Designing a minibinder against ribosome-binding factor A

The target is ribosome-binding factor A from the FCB group of bacteria.

Target sequence: MSSWRPESVGRFIQQTLSELVQAKVKDPRLGYVTVTGCRVSKDLKVARVFVSVMGDDEQRSDSMDTLNRAASFLRRELAGQLRMRHTPELIFDYDDSIERGSRITKLLDDIKASEESGHGARDTADR

Starting binder: SPNYSEEDLRLLLEALMLLMEFIASGDEEALEEIKRIQEILKERGDTSGAKLVQRFINFAEEGQ

Every structure and every effect on binding here is a computed prediction, with nothing measured.

The first design swaps F22L in the binder's first helix, where the phenylalanine rests on target W4. Predicted binding is far weaker than for the parent, meaning the best design so far, which changes only when another beats it. The complex can no longer be modelled reliably, perhaps because leucine cannot replace a broad ring against tryptophan.

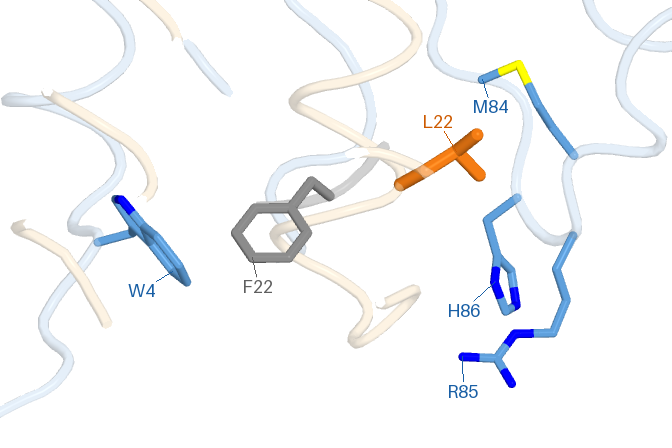
F22L overlaid on the parent's pose near target W4 and H86, with the old side chain gray, the new one orange and target residues blue. Throughout, dashed lines are the polar contacts of just the one model drawn; the text follows the consensus of the predictions, so the two can differ.

Next, L13V shortens a leucine lying on target L74, and R55F replaces an arginine that forms a salt bridge with target E19. The pair comes out behind in the prediction. Valine still reaches target L74 and the new ring finds target F12, so the lost charge pair is a plausible cause, though either swap could contribute.

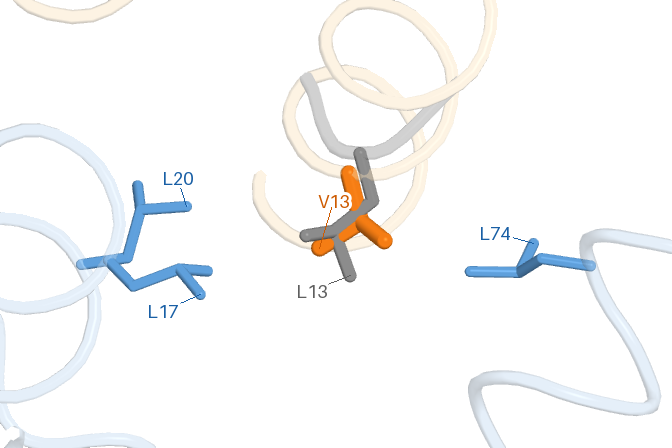
L13V beside target L17, L20 and L74.

I23G removes a side chain nestled among target W4, V9 and L44. This is computed to be highly unfavorable. Glycine only grazes target W4 and L44, probably leaving a hollow while also loosening the binder's helix.

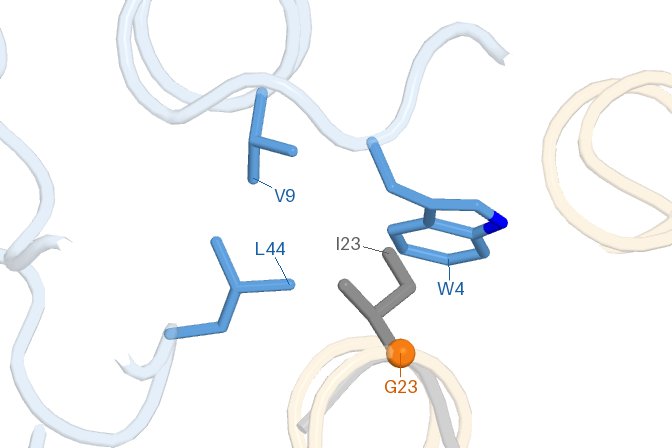
I23G among target W4, V9 and L44.

In the third helix, L52I reshapes a leucine touching target T16 and L20. Predicted affinity is about the same, and the parent stays. Isoleucine keeps target L20 but loses T16, while binder D46 and S48 gain polar contacts with target K24 that may compensate.

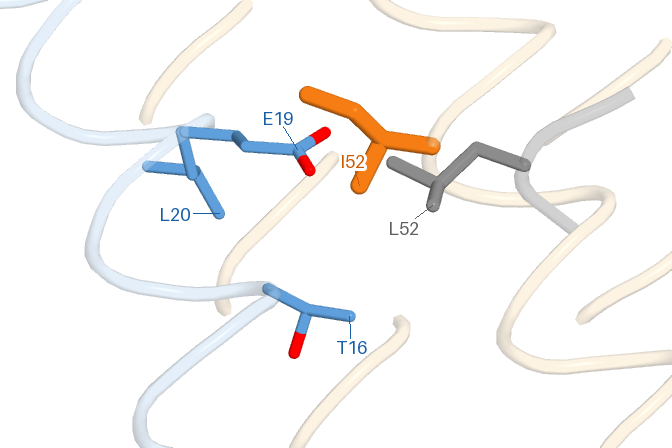
L52I with target T16, E19 and L20.

R55E reverses the charge of the arginine paired with target E19. The design underperforms in silico. Two negative side chains now sit close together, which likely turns attraction into repulsion.

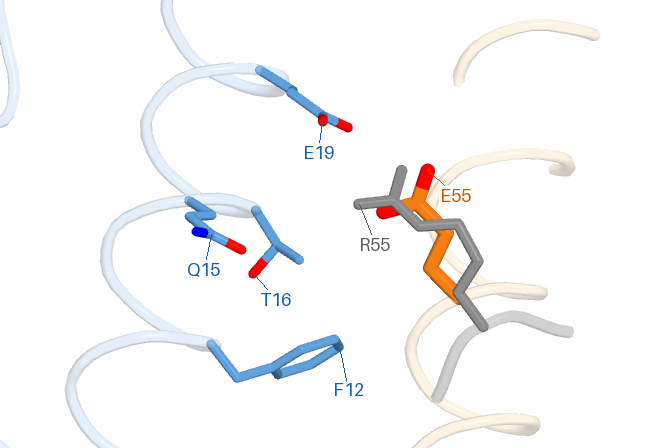
R55E near target Q15, T16 and E19.

E14V, L16Y and F59V come together. In the parent, the glutamate lies along target L74 and L78, the leucine meets target I13, T16 and L17, and the phenylalanine covers target W4, V9 and F12. Predicted affinity is much lower. No dependable pose emerges, so crowding by tyrosine and a gap left by the missing phenylalanine are only guesses.

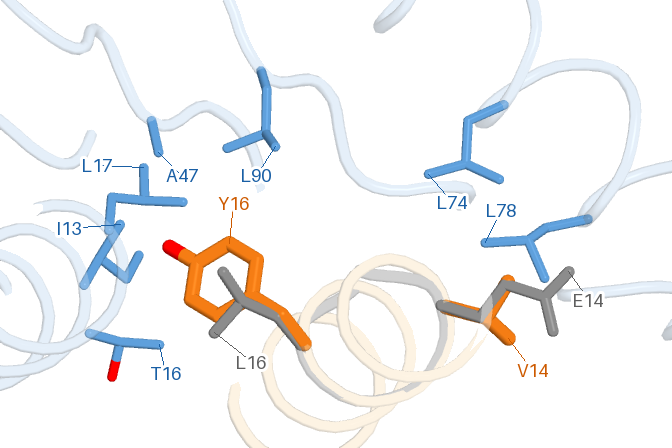
L16Y and E14V overlaid on the parent's pose, with target I13, L17, L74 and L78.

Another design combines E14K, I23Y and F59I, changing the glutamate beside target L74 and L78 and two residues that share target W4 and V9. It falls far behind in the prediction. Again the binder's placement is uncertain. The patch around target W4 may be sensitive to shape, but no single swap can be blamed.

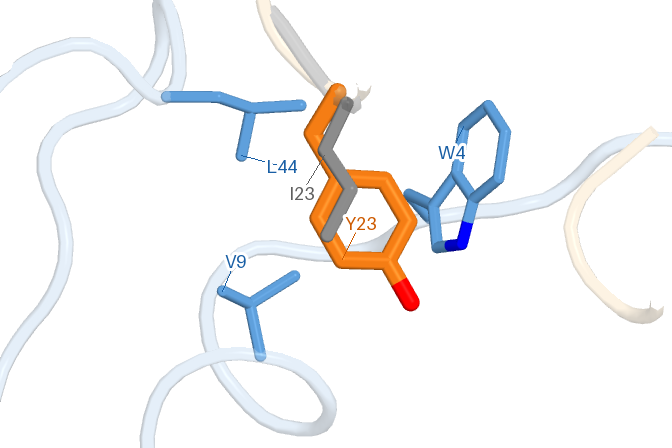
I23Y overlaid on the parent's pose, with target W4, V9 and L44.

L12A and L18A trim two leucines, the first touching target L20 and the second target L82 and M84. Predicted binding is weaker. Binder A12 still meets target L20, whereas A18 loses its partners and merely brushes target L78, making that swap the likelier cost.

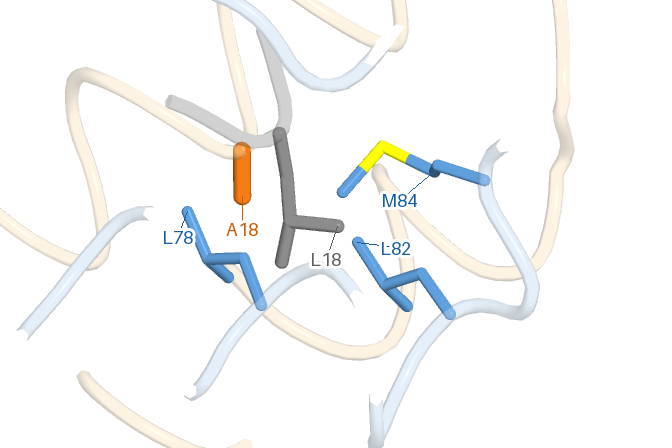
L18A with target L78, L82 and M84.

L12A, at the contact with target L20, now joins F59P and A60G. The old phenylalanine sits on target W4, V9 and F12, and the old alanine skims that same tryptophan. The combination is computed to be very unfavorable. It yields no trustworthy complex; proline and glycine both tend to destabilize helices, and a large ring is gone too.

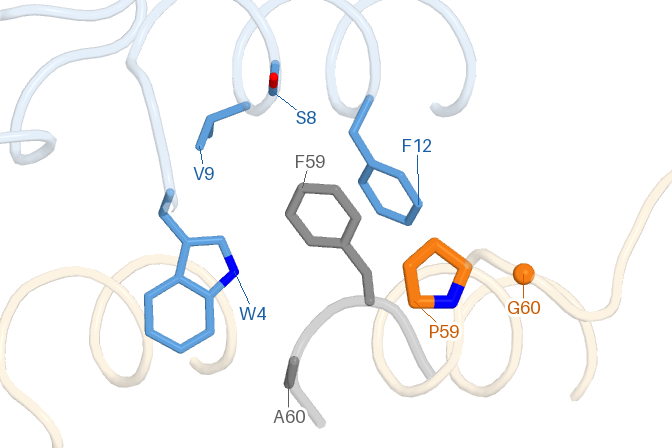
F59P and A60G overlaid on the parent's pose near target W4, V9 and F12.

The next swaps are L13V, M20Y and Q64N. The leucine touches target L74, the methionine reaches target I13, A47, P88 and L90, and the terminal glutamine grazes target M1 and W4. This design underperforms by a wide margin in silico. Tyrosine hydrogen bonds to the backbone of target L44, V46 and A47, but misses target L90, and binder L16 and I23 lose contacts. The rigid ring may disturb more packing than its bonds repay, though it is not tested alone.

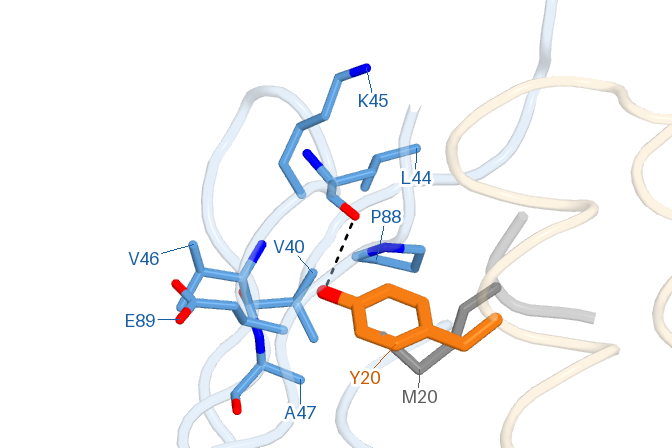
M20Y with target L44, V46, A47 and P88.

E21A shortens a glutamate lying against target M84 and P88. Predicted affinity is higher, and this design becomes the parent. Alanine keeps the same partners, so the gain probably comes from taking a charge off a nonpolar surface, perhaps helped by alanine's preference for helices.

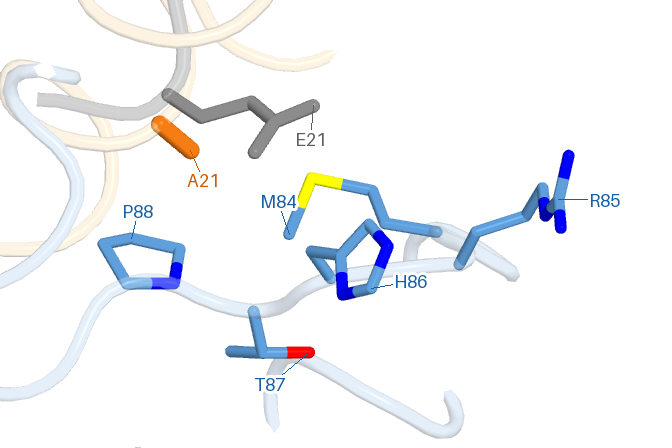
E21A beside target M84, H86 and P88.

F56N and E62A alter a ring resting on target F12 and T16 and a glutamate just within reach of target S3. The prediction is essentially level, and neither swap is kept. Asparagine holds on to target F12 alone, suggesting that a ring is not essential here.

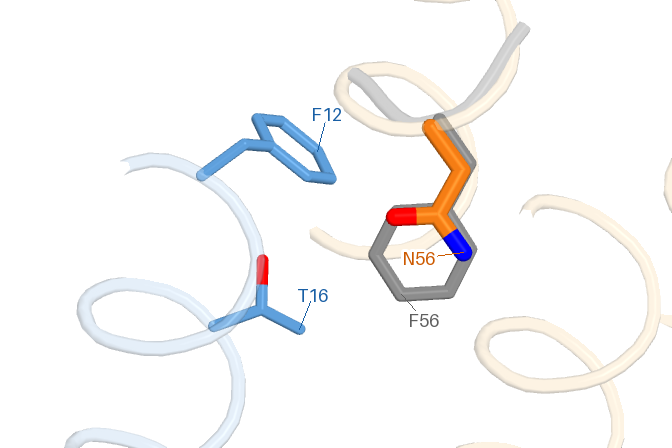
F56N with target F12 and T16.

Then come E14L, E29K and I40E. In the current parent, binder E14 touches target L78 and sits near the like-charged target E77, binder E29 grazes target L82, and binder I40 has no lasting contact. The design comes out ahead in the prediction, and all three swaps carry forward. Leucine spreads across target L74, L78 and L82, lysine leans on target M84, and the new glutamate stays off the interface. Trading repulsion for hydrophobic packing is an appealing explanation, but the effects cannot be separated.

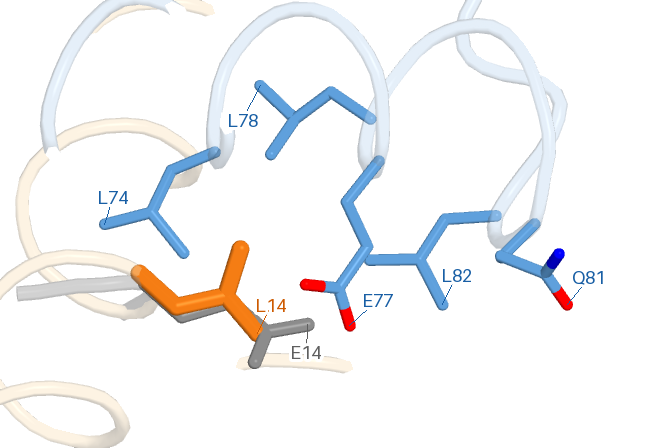
E14L among target L74, E77, L78 and L82.

I23V takes one carbon from the side chain amid target W4, V9 and L44. Predicted binding hardly changes, so isoleucine stays. Valine loses target V9 but, unlike glycine, still sits firmly on target W4 and L44, which seems to be enough.

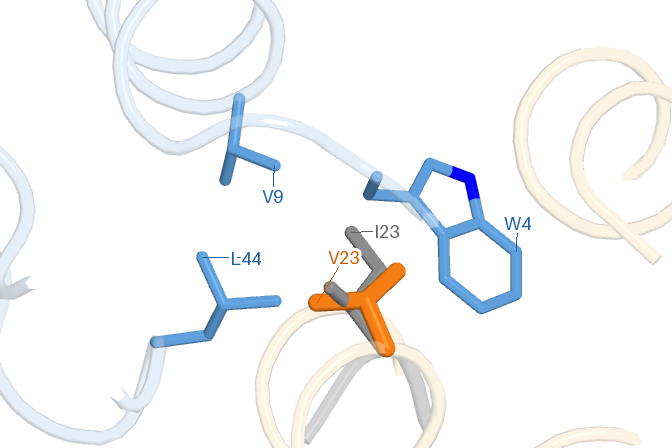
I23V among target W4, V9 and L44.

L14V, L19F and E33D follow. Binder L14 spans target L74, L78 and L82, binder L19 meets target F12, and binder E33 rests on target L82. Predicted binding is much weaker. Valine reaches only target L74, phenylalanine stays on target F12, and aspartate nearly loses target L82. The shorter side chains probably uncover the target's leucine patch, although the added ring may also fit poorly.

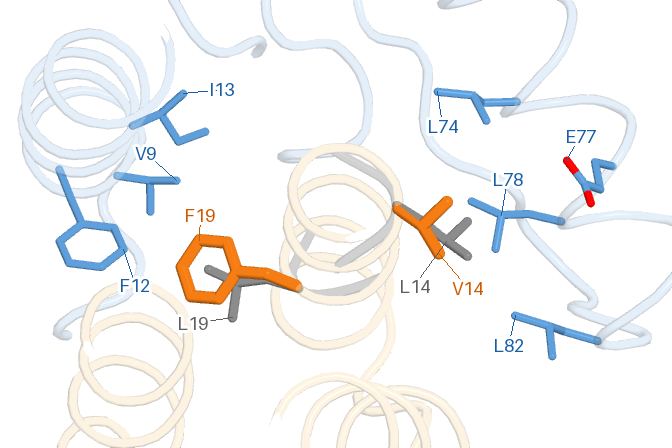
L14V and L19F with target F12, L74, L78 and L82.

A30S and F56I change an alanine that brushes target M84 and the ring on target F12 and T16. Together they are computed to be unfavorable. Isoleucine keeps the ring's partners and serine skims target L82, so local contacts explain little. Elsewhere, binder R10 loses a salt bridge to target E77, while binder D8 gains one to target K24.

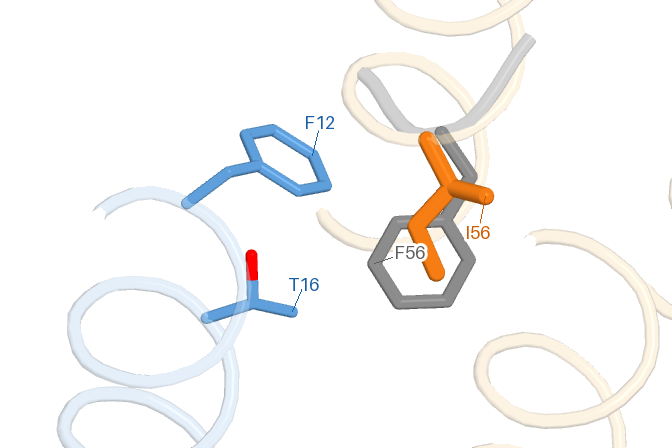
F56I with target F12 and T16.

L19I moves the branch point of the leucine touching target F12. Predicted affinity is lower. Isoleucine makes no consistent contact with the target, presumably because branching near the backbone leaves less bulk out where the ring lies.

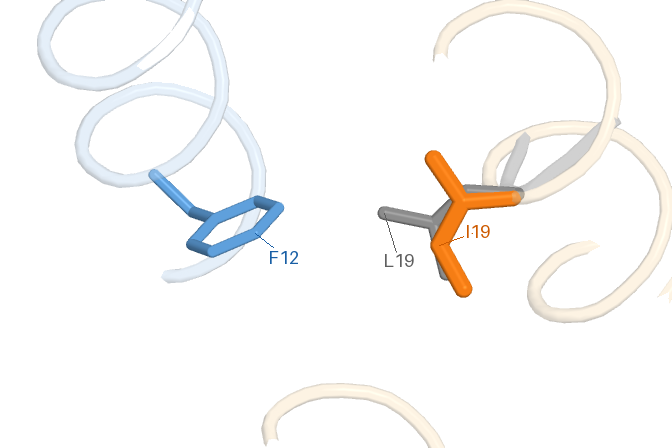
L19I beside target F12.

L9M, L14Y and M17Q all fall in the first helix. Binder L9 touches target L20, K24 and V25, binder L14 covers the leucine patch, and binder M17 lies among target L74, R75, L78 and L90. The design underperforms in silico. The new methionine keeps only target L20, tyrosine shifts to target E77 and L78, and glutamine retains target L74 while hydrogen bonding to the backbone of target A71 and R75. Those bonds apparently do not repay the lost nonpolar contact.

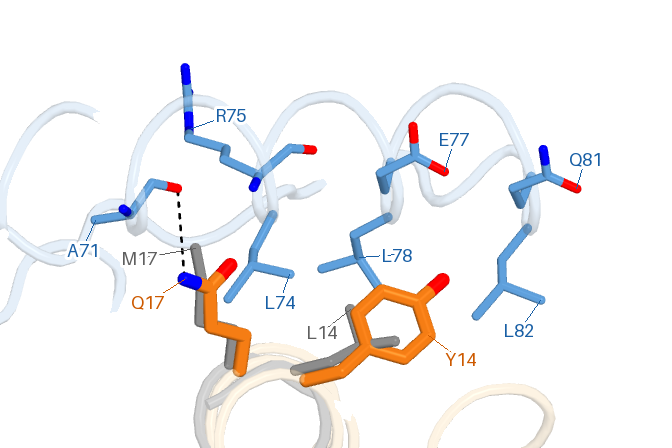
M17Q and L14Y with target A71, L74, R75, E77 and L78.

L9F and L12A change neighboring leucines that both touch target L20 and K24, with the first also reaching target V25. Predicted binding is stronger, and both swaps are kept. Phenylalanine retains its predecessor's partners, while alanine holds only target L20. The ring may cover this patch more fully, with alanine making room, but neither swap is tested alone.

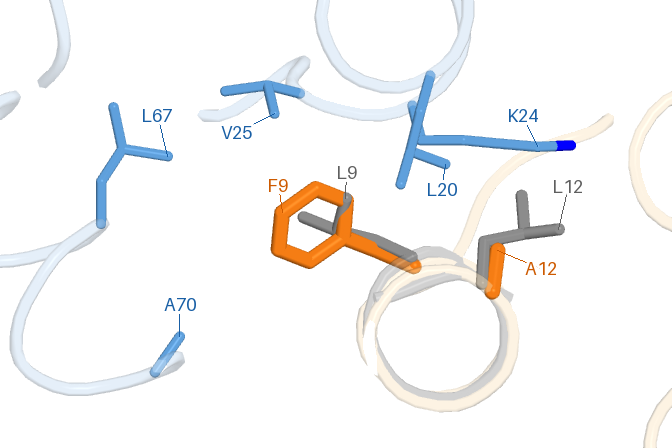
L9F and L12A with target L20, K24 and V25.

That design is the best overall, far ahead of the start in the prediction and with a confidently modelled interface. It carries L9F, L12A, E14L, E21A, E29K and I40E.

Final binder: SPNYSEEDFRLALLALMLLMAFIASGDEKALEEIKRIQEELKERGDTSGAKLVQRFINFAEEGQ

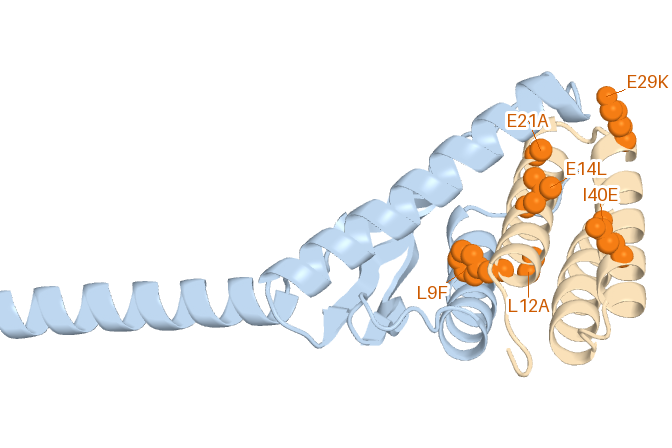
The final complex, with the target pale blue, the binder pale orange and side chains that differ from the start as orange spheres.

Against this target, the predictions favor a long hydrophobic face on the binder's first helix. Binder F9, paired with a small A12, covers the area around target L20. Binder L14, M17 and L18 supply long nonpolar side chains for target L74, L78 and L82, while binder L16 and a flexible M20 meet target I13. A small, uncharged residue suits binder position 21, against target P88.

Around target W4, V9 and F12, the predictions favor leucine at binder position 19, phenylalanine at 22, isoleucine or valine at 23, and probably phenylalanine at 59, which is only ever changed alongside other residues. Binder R55 is best kept positive opposite target E19. The predictions argue against acidic side chains near target E19 or on the nonpolar patches, against shortening the residues that cover the target's leucines, and against giving up hydrophobic packing for new hydrogen bonds.